# Designing a minibinder for ribosomal protein eL18

The target is large ribosomal subunit protein eL18 from the TACK group.

Target sequence: MPRKKITKTNPLLIEIAEKLSGRRKAGLWRKVRERILKPRRKRAEVNLWKLNKLTQPKETVVVPGVVLGHGTLDHPITVAALKFTRKARDKIMKSGGEALEILELYDRNPKGSNVKIIV

Starting binder: DEEEDEELFYESLDELYDLIDEFEDENIRDYLFDYMMDEARYIRENGAFYLHRYFYEDMIKLIKEFQ

Backbone model:
């Protein structure tokens, strides 16, 4: 089977990669940039049950990939990701949390303080 | 559109998780889950997101065989 060409680089991905580029960026954001630039098949896929397991109320996390809606989320968290399925976004909001774009979180917290990367 | 296909693939996967979870029999859930993950892995590894509709329809057909 011929390899599917990724001829249109995702404009959002390009924007994120450009804004996070630079040797002087905080270590968290450099790691996030590195992970989102991986081939699509290597990017994170994280379900809500894993976020629930690995976080405490009011924590902030970055998923450098897609957040899926399988499982339960029973406490509020702030999650930044490349994509959220509709179920994932709905459950995050209903738990009192926030579903953000990665650059929205970057604008709020350029230092990356108290942010976990979950993959 | 490649981005649209990928999005629809993940939405399908999310729905299928819920449908498989509805089975009470653990052996049926495990079989369907393993089957689904193998098909999903093939699509991801090969960038074959344009197959998302066939993937969804095949899984629905298989799930109905156990209902």
């Amino acid at each position: 089977m011929p390899r599917k060409k990724i001829t249109k680089t995702n404009p959002l991905l390009i924007e994120i990669a450009e804004k996070l580029s630079g040797r002087r960026k905080a270590g968290l954001w450099r790691k996030v940039r590195e992970r989102i630039l991986k081939p699509r098949r290597k990017r994170a896929e994280v379900n809500l049950w894993k976020l629930n397991k690995l976080t405490q109320p009011k924590e902030t996390v970055v998923v450098p990939g897609v957040v899926l809606g399988h499982g339960t989320l029973d406490h509020p968290i702030t999650v930044a990701a490349l994509k959220f399925t509709r179920k994932a976004r709905d459950k995050i909001m209903k738990s009192g949390g926030e579903a953000l774009e990665i650059l929205e979180l970057y604008d709020r917290n350029p230092k990356g303080s108290n942010v976990k990367i979950i993959v | 559109d490649e981005e649209e296909d990928e999005e629809l693939f993940y939405e399908s996967l999310d729905e299928l998780y819920d449908l498989i979870d509805e089975f009470e029999d653990e052996n049926i859930r495990d079989y369907l889950f393993d089957y689904m993950m193998d098909e999903a892995r093939y699509i991801r590894e090969n960038g074959a997101f344009y197959l998302h509709r066939y993937f969804y329809e095949d899984m629905i057909k298989l799930i109905k065989e156990f209902q």

Every structure here is computed, and every verdict on binding is drawn from those predictions, not from measurement.

## Helix 1 and the binder loop

Step 1. Carrying p.Glu7Asp+p.Gly47Asp, the binder is predicted to be stronger than the starting design. On binder helix 1, Glu7 only grazes target Lys83, whereas the shorter Asp7 forms a salt bridge with it. In the binder loop, Asp47 adds a salt bridge to target Arg40 where glycine has no lasting contact. Both acids meet a basic partner, so either could explain the gain. Both enter the parent sequence, the best design so far.

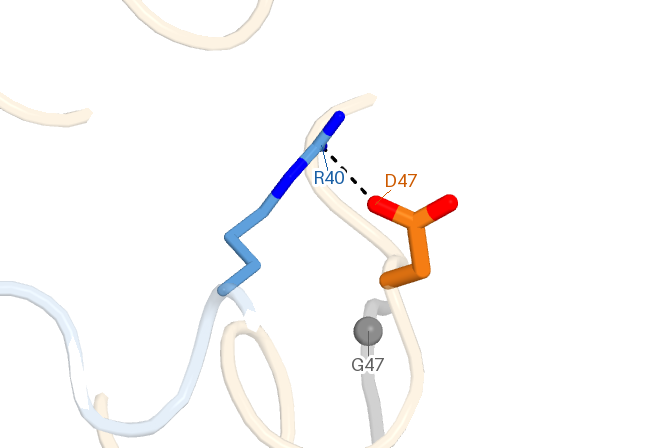
The p.Gly47Asp swap beside target Arg40, with the old side chain in gray, the new one in orange and target residues in blue. These views use one predicted model apiece and draw its polar contacts as dashes; a bond that most other predictions lack is treated as absent in the text.

Step 2. Assuming the binder acquires p.Glu3Leu+p.Asp7Glu+p.Glu11Tyr+p.Asp14Tyr, the modelled complex is far less stable, with no reliable pose. In the parent, binder Glu3 and Asp7 pair with target Lys83, and Glu11 with target Arg86. Binder Asp14 hydrogen-bonds to target Thr85 and the Gly69 backbone. Bulky tyrosines may fit these polar sites poorly, but four simultaneous swaps leave the cause open. None is kept.

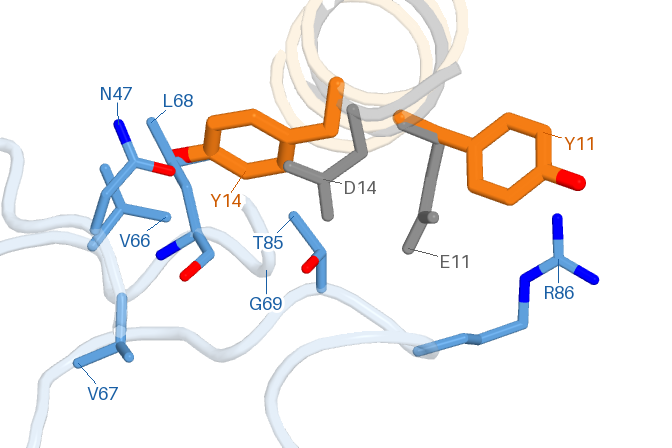
The p.Asp14Tyr and p.Glu11Tyr swaps, laid onto the parent's pose, with target Leu68, Gly69, Thr85 and Arg86.

Step 3. The variant under evaluation is p.Glu11Tyr+p.Glu45Asn, and it is predicted to bind much more loosely than the parent sequence, which stays. The model cannot place it with confidence. Binder Glu11 normally rests against target Thr85 and Arg86, engaging both the backbone and the charge of the arginine. Binder Glu45, on helix 2, just lies against target Arg41. Losing the richer contacts of Glu11 seems the likelier cause.

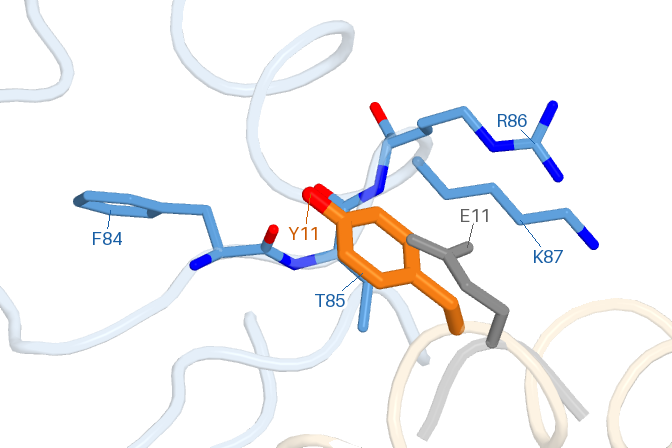
The p.Glu11Tyr swap, laid onto the parent's pose, with target Phe84, Thr85, Arg86 and Lys87.

Step 4. For the p.Ser12Asn+p.Phe49Tyr variant, predicted affinity rises, and both swaps are carried forward. Binder position 12 has no persistent target contact with either residue. In the loop, Tyr49 lies against target Arg40 just as Phe49 does. An aromatic ring is a good partner for arginine's flat, charged group, but no new contact appears to explain the gain.

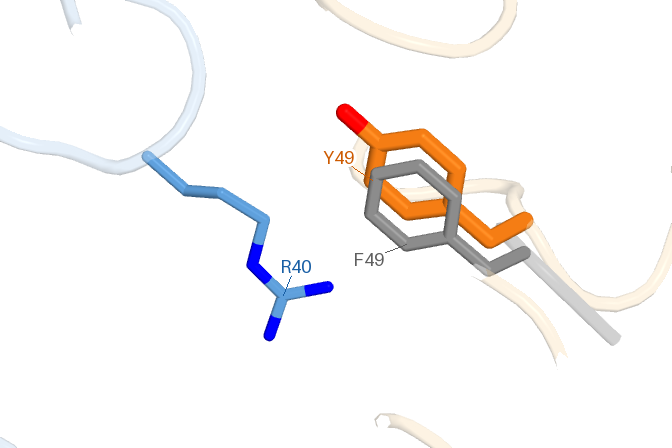
The p.Phe49Tyr swap next to target Arg40.

## The acidic and aromatic face of helix 1

Step 5. With p.Glu6Ile+p.Phe33Glu, the binder is expected to be far weaker than the parent sequence, and its placement becomes uncertain. Binder Glu6 forms salt bridges with both target Arg40 and Lys83, which isoleucine cannot do. On binder helix 2, Phe33 touches target His70, and glutamate puts a charge in place of a hydrophobic side chain. Either change could be costly, and both are dropped.

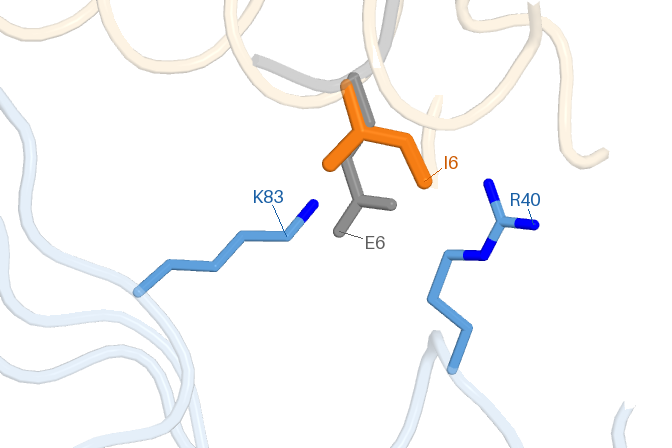
The p.Glu6Ile swap, laid onto the parent's pose, with target Arg40 and Lys83.

Step 6. If the binder takes on p.Tyr10Glu+p.Tyr17Trp, the predicted complex is much less stable, and no dependable pose emerges. Binder Tyr10 covers target Val66 and Leu68 and hydrogen-bonds to target Glu45. Glutamate would leave that hydrophobic patch poorly covered and bring two acids together. Binder Tyr17 sits against target His70, where the larger tryptophan may also fit badly. The parent sequence stands.

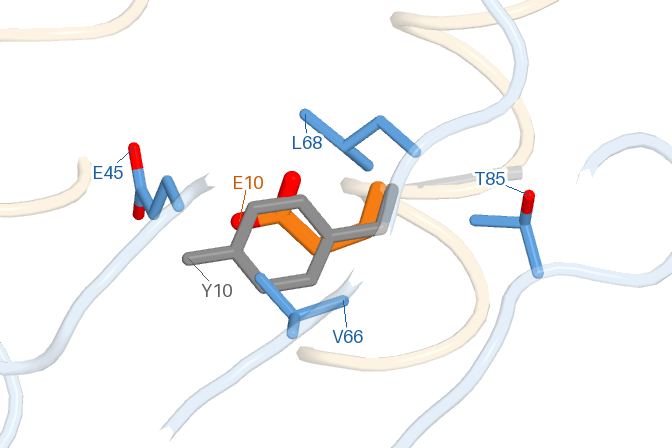
The p.Tyr10Glu swap, laid onto the parent's pose, with target Glu45, Val66, Leu68 and Thr85.

Step 7. Next comes p.Tyr10Trp+p.Glu11Asp, giving a far looser binder in the prediction, without a trustworthy pose. Both swaps preserve chemical class but alter shape. Tryptophan is larger than binder Tyr10 and lacks its hydroxyl for target Glu45. Aspartate may be too short to reach the target Arg86 backbone as binder Glu11 does. This suggests that geometry matters at one or both positions, and neither swap is kept.

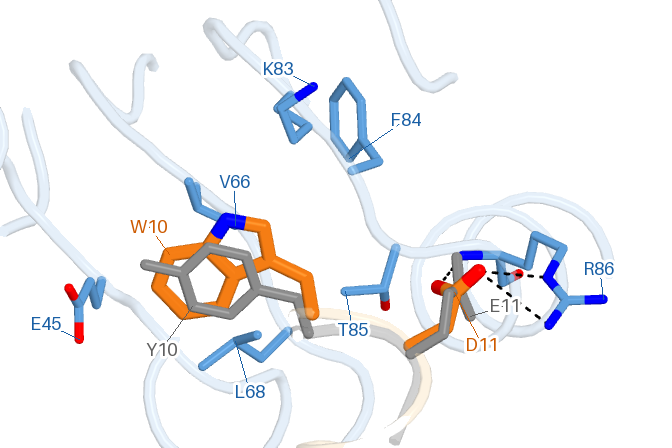
The p.Tyr10Trp and p.Glu11Asp swaps with target Glu45, Val66, Leu68, Thr85 and Arg86.

Step 8. For p.Glu3Leu+p.Asp18Asn, computed affinity falls sharply and the binding mode is unresolved, so the pair is discarded. In this parent, binder Glu3 only brushes target Asn10, Arg40 and Lys83. Binder Asp18 lies against target Lys87 and forms a salt bridge with it. Asparagine keeps the shape but removes the charge, making that lost bridge the more plausible explanation.

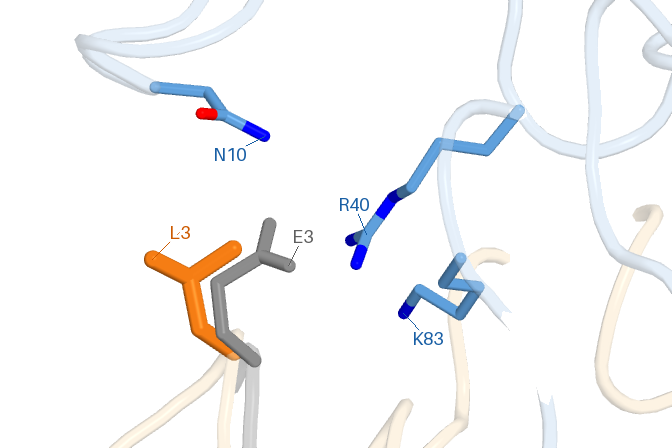
The p.Glu3Leu swap near target Asn10, Arg40 and Lys83.

## Around target Glu45, His70 and the basic patches

Step 9. Carrying p.Met37His+p.Arg44Lys, the binder is predicted to be stronger, and this becomes the parent sequence. Both positions lie on binder helix 2, and 37 has no steady target contact before or after. Lys44 retains the salt bridge that Arg44 makes with target Glu45, while also touching target Arg41 and hydrogen-bonding to the target Arg43 backbone. The slimmer lysine may fit this spot better, though it is not tested alone.

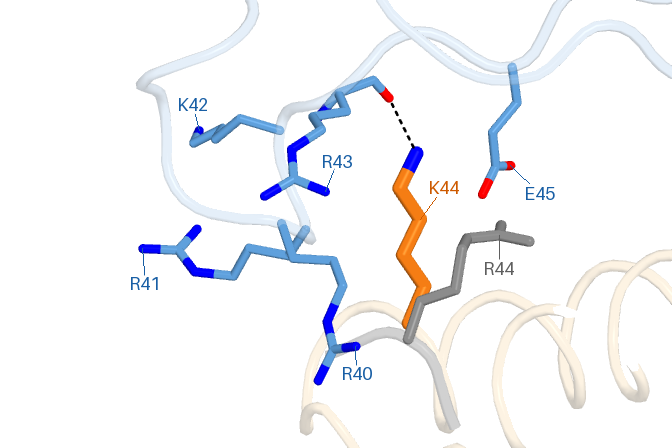
The p.Arg44Lys swap with target Arg40, Arg41, Lys42, Arg43 and Glu45.

Step 10. Once the binder acquires p.Asp21Pro+p.Tyr49Lys, the complex is expected to be far less stable, and the model settles on no convincing arrangement. Proline cannot make the hydrogen bond from binder Asp21 to target His70, and it may distort helix 1. Lysine at binder position 49 replaces the ring against target Arg40 with a like charge. Both are plausible liabilities, and neither goes forward.

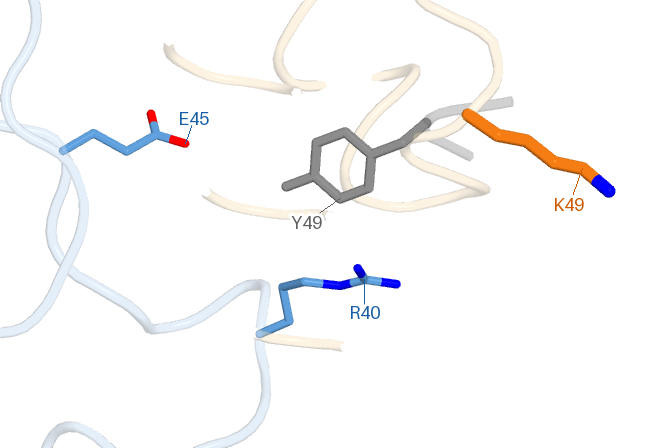
The p.Tyr49Lys swap, laid onto the parent's pose, with target Arg40 and Glu45.

Step 11. The pair evaluated here is p.Asp14Glu+p.Glu15Gln, and the modelled binder is much looser, with its pose in doubt. Binder Asp14 nestles against target Thr85 and Lys87, hydrogen-bonding to Thr85 and the Gly69 backbone. An extra methylene could push the carboxylate out of position. Glutamine meanwhile removes the charge that pairs binder Glu15 with target Lys87. The effects cannot be separated, and the parent sequence is retained.

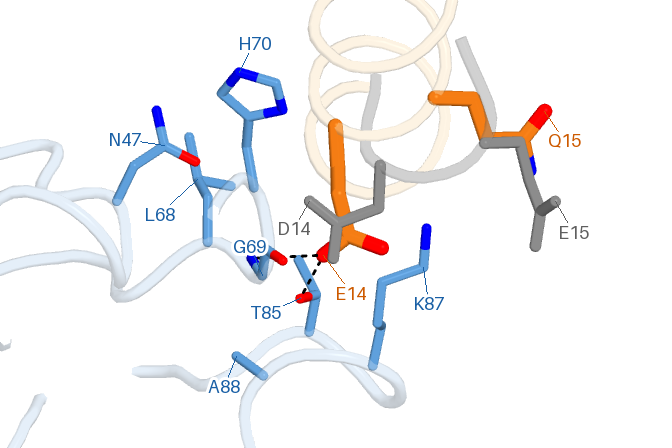
The p.Asp14Glu and p.Glu15Gln swaps with target Gly69, His70, Thr85 and Lys87.

Step 12. For the p.Asp7Lys+p.Phe33Glu variant, predicted affinity drops steeply, and no credible pose is found. Lysine at binder position 7 would turn the salt bridge with target Lys83 into a repulsion. However, binder Glu33, replacing the ring beside target His70, also features in step 5, so the charge reversal cannot take all the blame. Both swaps are set aside.

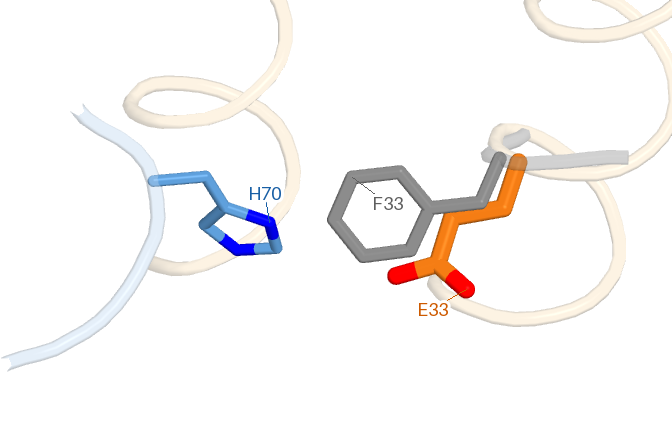
The p.Phe33Glu swap, laid onto the parent's pose, beside target His70.

Step 13. Bearing p.Glu2Asp+p.Glu3Leu, the binder is predicted to be about as strong as the parent sequence, which is unchanged. Binder Asp2 preserves the salt bridge from Glu2 to target Arg40. Binder Leu3 gives up a hydrogen bond to target Asn10 and a salt bridge to target Lys83, and simply leans on Asn10. This end of helix 1 appears tolerant, which points further toward p.Asp18Asn as the problem in step 8.

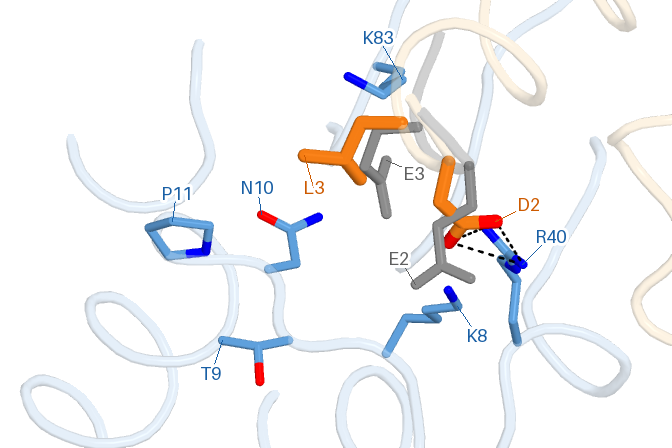
The p.Glu3Leu and p.Glu2Asp swaps with target Asn10, Arg40 and Lys83.

Step 14. Assuming the binder gains p.Tyr17His+p.Asp47Glu, the computed complex is far less stable and cannot be positioned reliably. Binder Tyr17 lies against target His70 and here also hydrogen-bonds to target Asn47, a reach that histidine may lack. Binder Glu47 keeps the charge that Asp47 offers target Arg40, but at a different length. Since the starting design docks with glycine there, the tyrosine seems the likelier loss. Neither swap is kept.

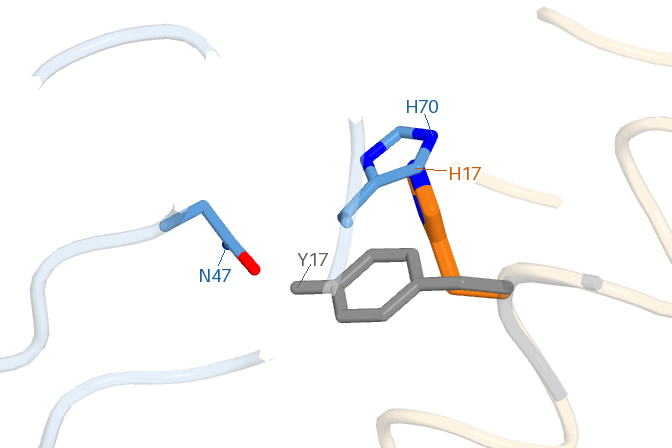
The p.Tyr17His swap, laid onto the parent's pose, with target Asn47 and His70.

## The periphery of the binder helices

Step 15. Under evaluation is p.Glu26Gln+p.Glu65Gln, and the result is a tighter binder in the prediction, so both swaps are adopted. These positions, on binder helices 2 and 3, make no sustained target contact before or after. Removing two charges might ease repulsion within this very acidic binder, but the contacts do not explain the gain.

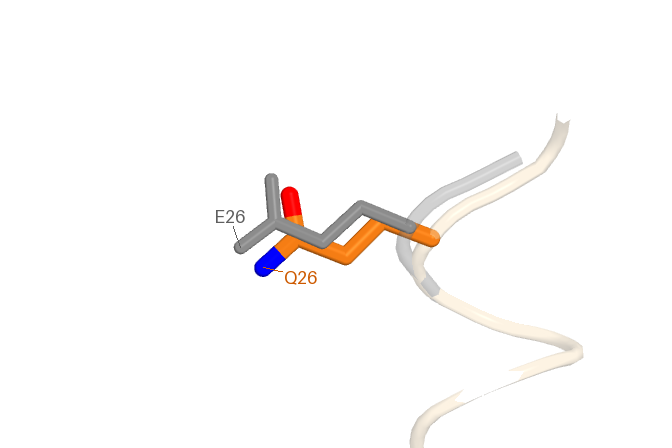
The p.Glu26Gln swap, with no target residue close enough to draw.

Step 16. For p.Asp5Tyr+p.Phe33Ile+p.Glu39Arg+p.Tyr54Glu, predicted affinity rises, and all four swaps are kept. Binder positions 5, 39 and 54, one on each helix, have no steady target contact in either form. Binder Ile33 loses the contact of Phe33 with target His70, so that contact appears dispensable. If Glu33 does harm in steps 5 and 12, its charge or loss of hydrophobic character is a better explanation. The contacts do not reveal the source of this improvement.

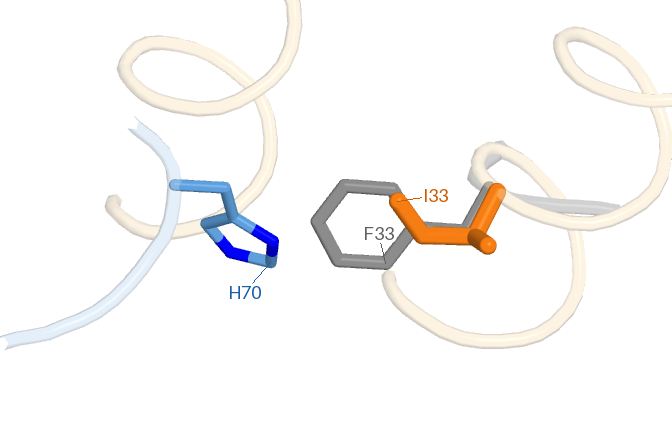
The p.Phe33Ile swap beside target His70.

## The whole interface

The design from step 16 is the best overall. It combines the swaps of steps 1, 4, 9, 15 and 16, has a confidently modelled interface, and is predicted to bind far better than the starting design.

Final binder: DEEEYEDLFYENLDELYDLIDEFEDQNIRDYLIDYMHDRARYIKENDAYYLHREFYEDMIKLIKQFQ

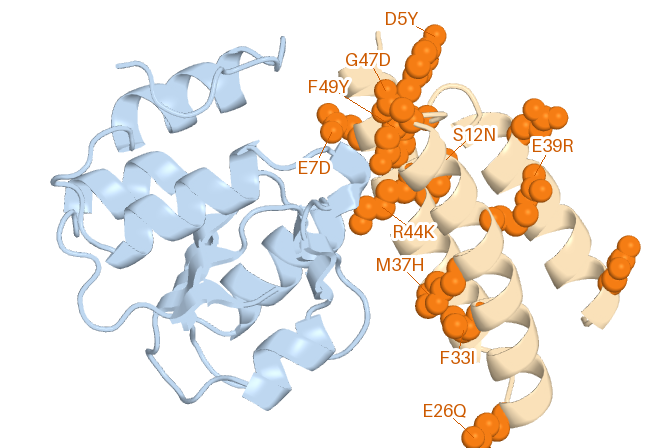
The whole final complex, with the target in pale blue, the binder in pale orange and side chains that differ from the start as orange spheres.

The predictions favor an acidic helix 1 laid across the target's basic residues. Binder Glu2, Glu3, Glu6 and Asp7 serve target Arg40 and Lys83, while binder Glu15 and Asp18 pair with target Lys87. Between them, the models favor binder Tyr10 over target Val66 and Leu68 with its hydroxyl toward target Glu45, binder Glu11 at the target Arg86 backbone, and the short binder Asp14 at target Gly69 and Thr85. Binder Tyr17 and Asp21 meet target His70.

Beyond helix 1, the favored designs place lysine at binder position 44 against target Glu45, with aspartate at 47 and an aromatic ring at 49 against target Arg40. Binder positions 2 and 3 have some latitude, and 33 accepts either phenylalanine or isoleucine.

The predictions argue against resizing binder residues 10, 11, 14 and 17, even conservatively, or neutralizing the acids at 6, 15 and 18. They also disfavor lysine at 7 or 49, proline at 21 and glutamate at 33. Because every step combines swaps, these preferences remain inferences about the individual positions.